Changes to a minibinder against an AlpA family phage regulatory protein

A tryptophan, flanked by aliphatic side chains, is the most distinctive residue of the site on this target, an AlpA family phage regulatory protein from an unclassified Bosea. The sequence shown may be a single domain. All structures and binding outcomes here are computed predictions, and none comes from an assay.

Target: MTTVTERRDEDPLVDLLSDAQIEKGWPISKATISRQRKAGAFPAPVRVGRLVRTWRSDVNRYFQPKPRTPPEG

Starting binder: ESRRERLIRRLVRELRPLPGYDEIIERFFRAASSLDVNQSPGDPNKIAATLERDGEDILILINTRKRTITVYGSKKSKLKSRLVRELRAQ

A model of the two together, with the target as the first chain:
């Protein structure tokens, strides 16, 4: 069975973060997000209405410390 | 093949686990003025697809594992309402 849900633009998106949500939850400013996007260094955005959104998984990966030895598995 | 056509074909292919819904969504996307399709890099079952028509933007979040389709748009969007009605009638 497939579930179809209708939402409004202002309803929260857990998996797709606004720049304000990123700034609140991670050590980065909106200004730095903008510069990193222009430089191609920040994860590619998804447009939701007029707002730029970023996958939560991409933000988490961007802030992961790089391991010196790759994790097993 | 144009970027638009590649994105529509990708979306339809990814919707194969949801038979009947792929046809409805394809029809709406082929009528769109602009569109984009983004698959979650951390979870290939999660797709964010956007379309614009007549100044209205809608976002469709699809999870093919959980079999969910969520349609975001303004409260008064006729495009959103028509799509939701068709998807629910499937």
């Amino acid at each position: 069975m497939t579930t179809v849900t209708e939402r409004r633009d202002e309803d929260p998106l857990v998996d797709l973060l606004s720049d304000a949500q990123i700034e609140k939850g991670w050590p980065i400013s909106k200004a730095t997000i903008s510069r990193q996007r222009k430089a191609g260094a920040f994860p590619a955005p998804v447009r939701v209405g007029r707002l730029v959104r970023t996958w939560r998984s991409d933000v988490n990966r961007y802030f992961q410390p790089k391991p010196r030895t790759p994790p097993e598995g | 093949e144009s970027r638009r056509e590649r994105l529509i074909r990708r979306l339809v292919r990814e919707l194969r686990p949801l038979p009947g819904y792929d046809e409805i969504i394809e029809r709406f996307f082929r009528a769109a003025s602009s569109l984009d399709v983004n698959q979650s890099p951390g979870d290939p079952n999660k797709i964010a697809a956007t379309l614009e028509r007549d100044g209205e933007d809608i976002l469709i979040l699809i999870n093919t594992r959980k079999r969910t389709i969520t349609v975001y748009g303004s409260k008064k969007s006729k495009l959103k309402s028509r799509l939701v009605r068709e998807l629910r009638a499937q």

In the 90-residue starting design, Ser40, Pro41, Lys46 and Ala48 surround target Trp55. The binder's fourth strand pairs with the target's N-terminal stretch from Thr3 to Asp9, and its third helix lies alongside. Each candidate is built on the current lead, the best design so far, and compared with it. All changes are in the binder.

Candidate 1. The change p.Gly73Pro is predicted to destabilize the complex. At the end of the fourth strand, Gly73 forms backbone hydrogen bonds with target Arg7 and Asp9, whereas proline only grazes them. Its missing amide hydrogen and constrained backbone probably disrupt the pairing. The starting design remains the current lead.

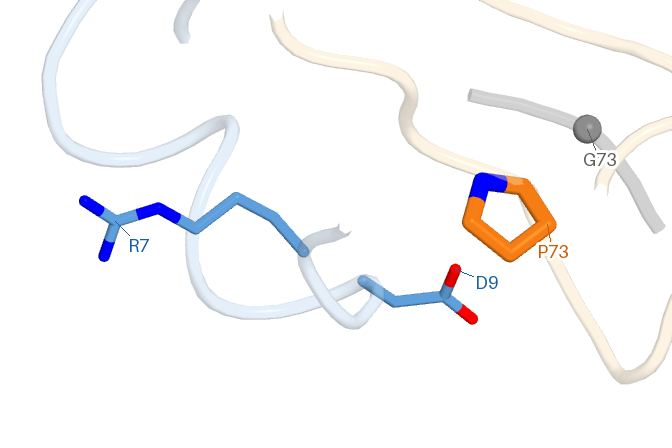
Position 73 in p.Gly73Pro beside target Arg7 and Asp9, with the old side chain gray, the new one orange and target residues blue, as in the other close-ups. Here and below, any dashes link polar atoms that lie close in one sampled model; only those that persist from model to model count as bonds in the text.

Candidate 2. With p.Arg67Glu, predicted affinity is essentially unchanged. This fourth-strand position keeps its backbone pairing with target Thr3, and the glutamate adds contact with Thr2 and a hydrogen bond to the Met1 backbone, while binder Gly73 loses a bond to Asp9. Charge seems to matter little here, and the change is not kept.

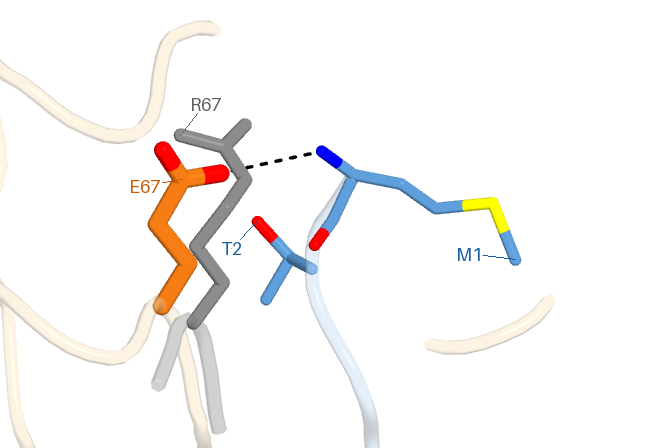
The change p.Arg67Glu with target Met1 and Thr2.

Candidate 3. Combining p.Tyr21Phe and p.Asp57Asn is predicted to leave stability about the same. In the second helix, phenylalanine rests against target Thr2 as tyrosine does, suggesting that the hydroxyl is dispensable. Third-strand Asp57 has no persistent target contact, and asparagine merely brushes Gly49. Neither is retained.

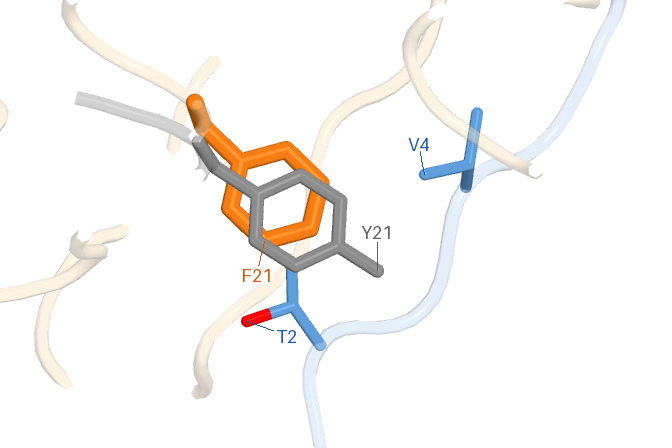
The change p.Tyr21Phe with target Thr2 and Val4.

Candidate 4. The pair p.Lys46Leu and p.Lys80Arg is predicted to stabilize the complex. On the second strand, leucine gives up the lysine's salt bridge to target Asp15 but touches both Asp15 and Trp55, and binder Leu61 now reaches Trp55 too. In the third helix, arginine preserves the salt bridge to target Glu6 and the hydrogen bond to the Arg7 backbone. A more hydrophobic surround for the indole may explain the gain, although neither change is tested alone. Both enter the current lead.

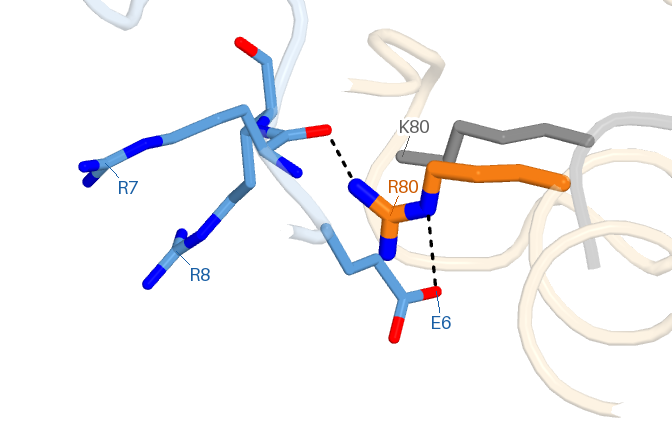
The change p.Lys80Arg with target Glu6, Arg7 and Arg8.

Candidate 5. A design with p.Ala48Pro and p.Arg67Val is expected to be a much weaker binder. In the current lead, second-strand Ala48 touches target Trp55 and Arg67 pairs with Thr3, but this candidate cannot be placed reliably on the target. Proline within a strand could distort the binder's sheet, though valine may also contribute. Both are discarded.

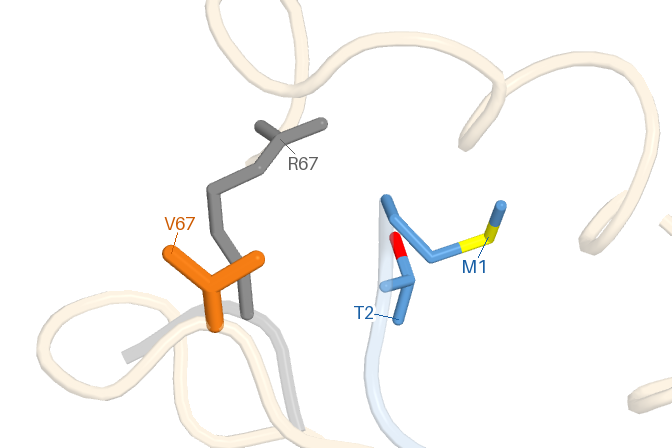
The change p.Arg67Val with target Met1 and Thr2.

Candidate 6. Predicted affinity decreases sharply with p.Ser40Gly and p.Leu87Arg. In the current lead, loop residue Ser40 touches target Trp55 and hydrogen-bonds to Ser57, while third-helix Leu87 lies against Val4. No dependable binding geometry emerges for the variant. Losing the hydroxyl or introducing charge at a hydrophobic contact could be responsible, and neither change is kept.

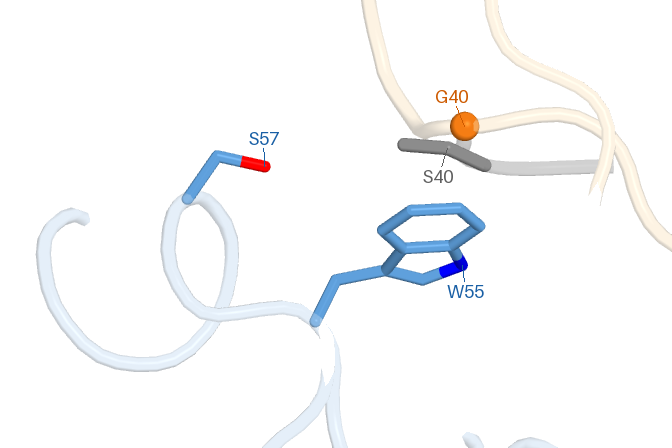
The change p.Ser40Gly with target Trp55 and Ser57.

Candidate 7. The change p.Pro41Ser is predicted to stabilize the complex greatly. Proline in this loop simply rests against target Trp55 and Asp58. Serine makes backbone hydrogen bonds to Asp58 and Arg61, with a further bond to Asp58, which neighboring Ser40 now also engages. The freed amide and added hydroxyl probably suit the carboxylate well enough to outweigh losses elsewhere, including contact between binder Leu46 and target Asp15. This becomes the current lead.

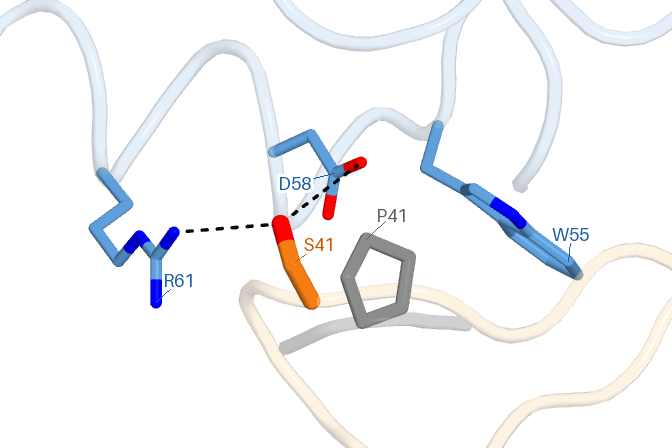
The change p.Pro41Ser with target Trp55, Asp58 and Arg61.

Candidate 8. Together, p.Ile69Leu and p.Ser81Val are predicted to destabilize the complex. Leucine keeps the fourth strand's contact with target Thr2 and its pairing with Thr3 and Thr5, while valine in the third helix loses a marginal contact with Glu6. Binder Leu59 leaves target Leu13 and Arg80 loses its bond to the Arg7 backbone, although Asn38 gains hydrogen bonds. The cause may be indirect, and the current lead stands.

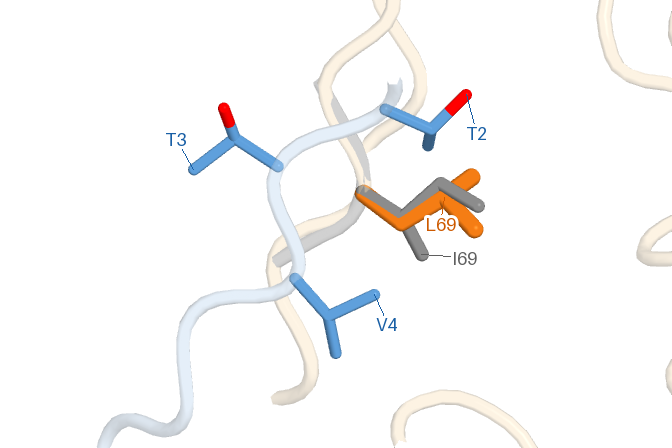
The change p.Ile69Leu with target Thr2, Thr3 and Val4.

Candidate 9. With p.Ser41Arg and p.Ala48Met, the design is expected to be a weaker binder. Arginine retains the backbone bond to target Asp58, but loses serine's other bond to it and the one to Arg61, and forms no salt bridge. Methionine reaches target Leu16 as well as Trp55. The thinner hydrogen-bond network is a plausible cause, though crowding at position 48 is possible. Neither is adopted.

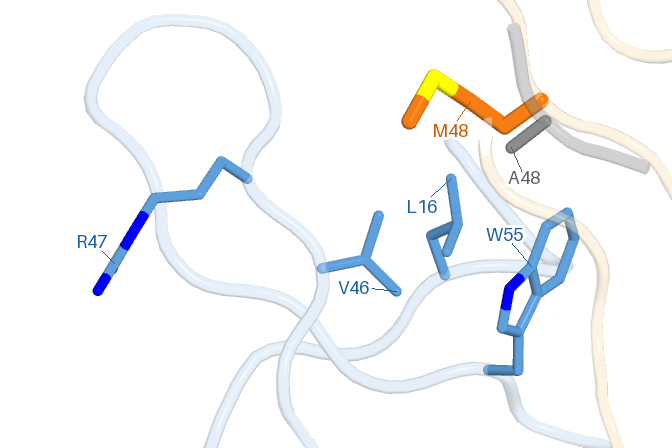
The change p.Ala48Met with target Leu16, Val46, Arg47 and Trp55.

Candidate 10. The changes p.Ser40Leu and p.Ala48Val are predicted to destabilize the complex severely. Both original residues touch target Trp55, and Ser40 also hydrogen-bonds to Ser57 and Asp58. The variant's placement is too uncertain to assign contacts. Leucine, like glycine earlier, lacks the hydroxyl, and both new side chains may crowd the indole. The pair is dropped.

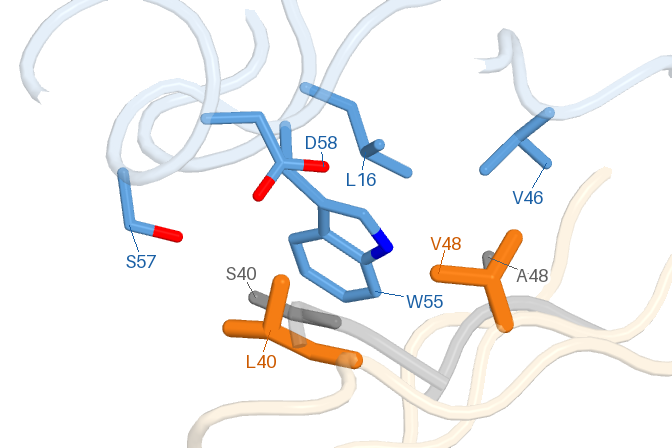
The changes p.Ser40Leu and p.Ala48Val with target Leu16, Val46, Trp55, Ser57 and Asp58.

Candidate 11. For p.Val71Met with p.Gly73Ser, predicted affinity decreases. The original residues pair the fourth strand with target Thr5, Arg7 and Asp9, but neither replacement holds a lasting contact. The binder shifts, and its Arg67 and Ile69 also lose their pairing with Thr3. One or both larger side chains apparently disturb the shared sheet, and neither is kept.

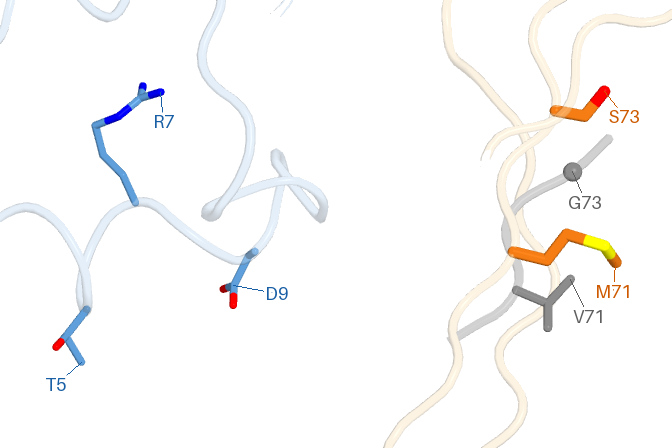
The changes p.Val71Met and p.Gly73Ser with target Thr5, Arg7 and Asp9.

Candidate 12. Introducing p.Leu46Phe and p.Leu61Phe is expected to give a far weaker binder. Both leucines, on the second and third strands, touch target Trp55, and Leu61 also meets Leu13. The phenylalanines still touch Trp55, but both now abut Asp15, and position 61 loses Leu13. Rigid rings beside a carboxylate may fit less well than leucines, so the current lead is unchanged.

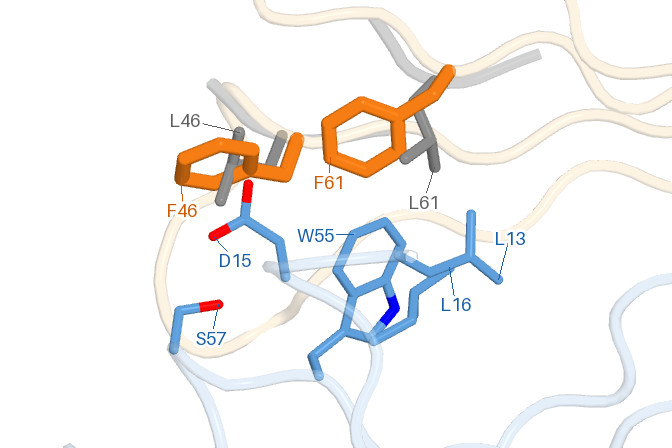
The changes p.Leu46Phe and p.Leu61Phe with target Leu13, Asp15, Leu16, Trp55 and Ser57.

Candidate 13. The change p.Ile24Val leaves predicted affinity about level. Neither residue at this second-helix position makes sustained contact with the target, and the binder appears to tolerate losing a methyl group. It is not carried forward.

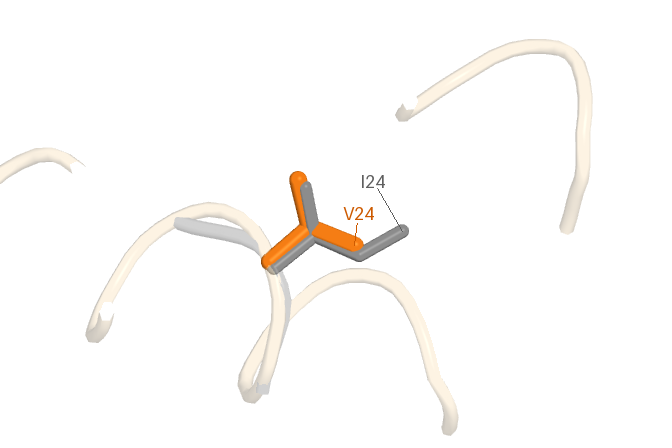
The change p.Ile24Val, with no target residue close enough to be drawn.

Candidate 14. Predicted affinity decreases with p.Val71Ala. Alanine keeps the backbone pairing with target Thr5 and Arg7, so the contacts do not explain the result. Valine's β-branched side chain may support the strand better than either alanine or the earlier methionine. Val71 stays.

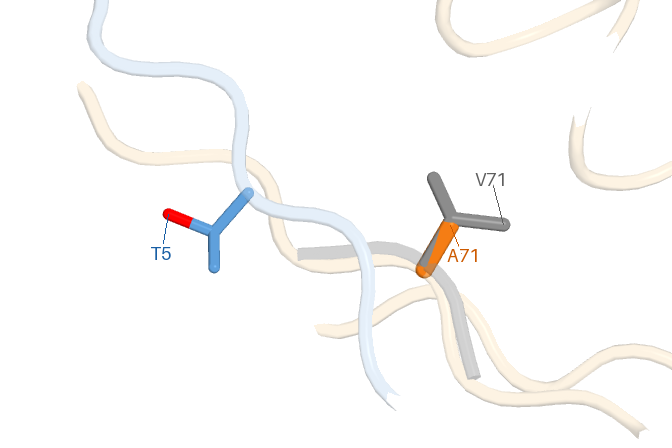
The change p.Val71Ala with target Thr5.

Candidate 15. The p.Leu18Trp variant is expected to bind about as well as the current lead. Leucine in this loop scarcely reaches target Thr2, while tryptophan lies against it. Extra contact at this edge of the site seems to add little, and the change is set aside.

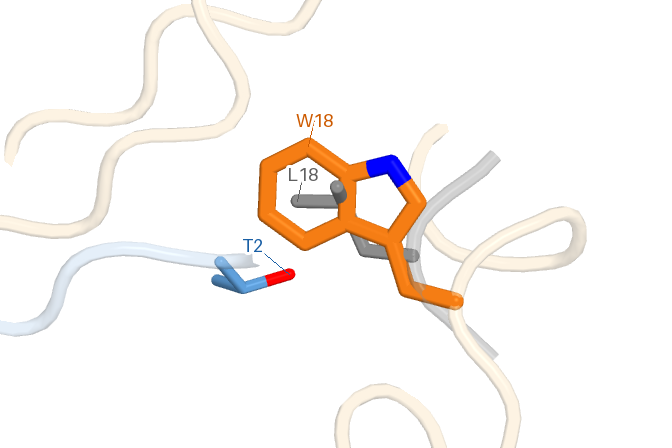
The change p.Leu18Trp with target Thr2.

Candidate 16. The change p.Gly42Ile is predicted to destabilize the complex markedly. Glycine in this loop makes a backbone hydrogen bond to target Asp58, which isoleucine trades for contact with Pro43, Asp58 and Arg61. Binder Ser41 also loses its bonds to Asp58, and Ser40 its bond to Ser57. The bulky side chain probably displaces the loop from its polar partners, and Gly42 is retained.

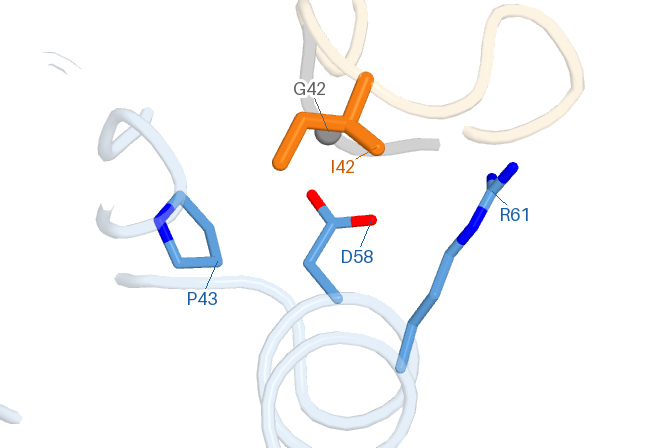
The change p.Gly42Ile with target Pro43, Asp58 and Arg61, with the old binder laid onto the new pose.

Candidate 17. A design carrying p.Gly42Ser and p.Arg88Lys is expected to be a weaker binder. Serine keeps the backbone bond to target Asp58, adds another bond to it and touches Ser57 and Arg61. In the third helix, lysine still touches target Val4 but loses arginine's hydrogen bond to its backbone. That loss, or a loop conformation that favors glycine, could account for the result. Neither change is kept.

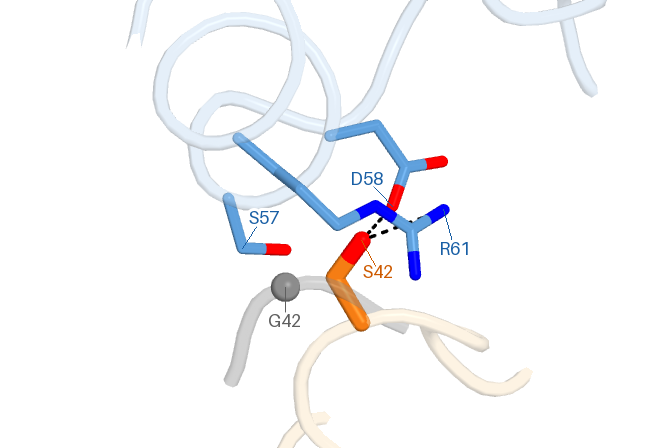
The change p.Gly42Ser with target Ser57, Asp58 and Arg61.

Candidate 18. With p.Ala48Leu and p.Arg80Tyr, predicted affinity decreases. Leucine touches target Trp55 as alanine does. Tyrosine hydrogen-bonds to Glu6 but gives up the salt bridge and the bond to the Arg7 backbone, and binder Gly73 also loses its pairing with Arg7. The missing positive charge may loosen this end of the interface, though leucine's bulk could contribute. Both are discarded.

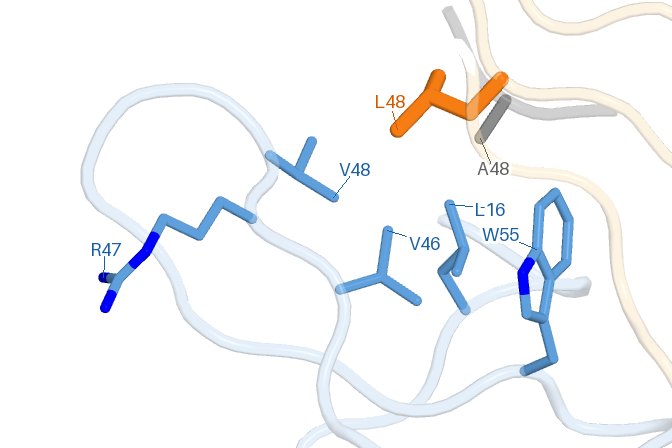
The change p.Ala48Leu with target Leu16, Val46, Arg47, Val48 and Trp55.

Candidate 19. The change p.Lys75Ser is predicted to have little effect on stability. In the loop after the fourth strand, lysine places its charge near target Arg8, and serine keeps the contact without that charge. Any repulsion appears minor, and the current lead stands.

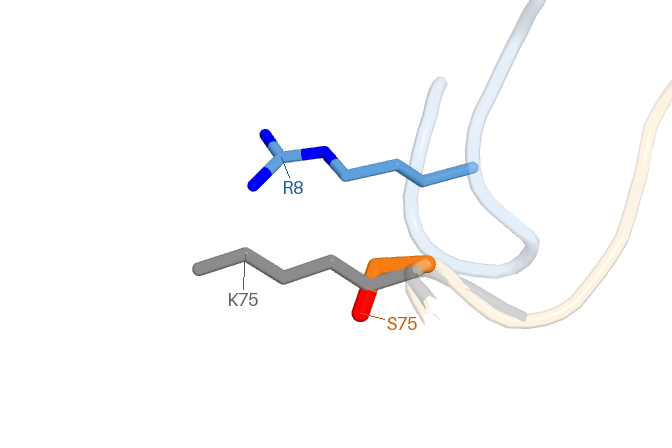
The change p.Lys75Ser with target Arg8.

The best design overall is candidate 7, carrying p.Pro41Ser, p.Lys46Leu and p.Lys80Arg. It is expected to be a much stronger binder than the starting design, and its interface is modelled with confidence.

Final binder: ESRRERLIRRLVRELRPLPGYDEIIERFFRAASSLDVNQSSGDPNLIAATLERDGEDILILINTRKRTITVYGSKKSKLRSRLVRELRAQ

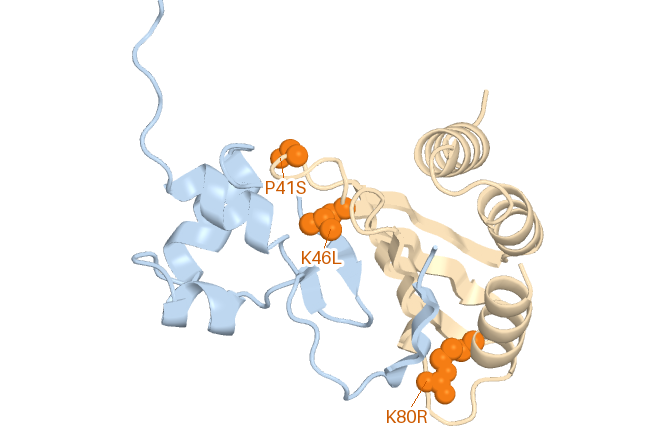
The whole final complex, with the target pale blue, the binder pale orange and side chains that differ from the start as orange spheres.

For this target, the predictions favor a loop of small residues, binder Ser40, Ser41 and Gly42, offering hydrogen bonds to target Ser57, Asp58 and Arg61. Serine in place of proline at position 41 gives the clearest gain, and a bulky residue at position 42 is best avoided. Around target Trp55 and Leu13, they favor modest aliphatic side chains: binder Leu46, Ala48, Leu59 and Leu61. Paired phenylalanines at 46 and 61 fare poorly, as does every candidate replacing Ala48, though always alongside another change.

Along the target's N-terminal stretch, the predictions favor uninterrupted backbone pairing from binder positions 67 to 73, with Ile69, Val71 and Gly73 retained and proline avoided. The best design supports this strand with a positive residue at 80 facing target Glu6, and with Leu87 and Arg88 against target Val4, although these are only tested in paired changes. Added contact with target Thr2 and removal of the charge near target Arg8 bring no clear predicted benefit.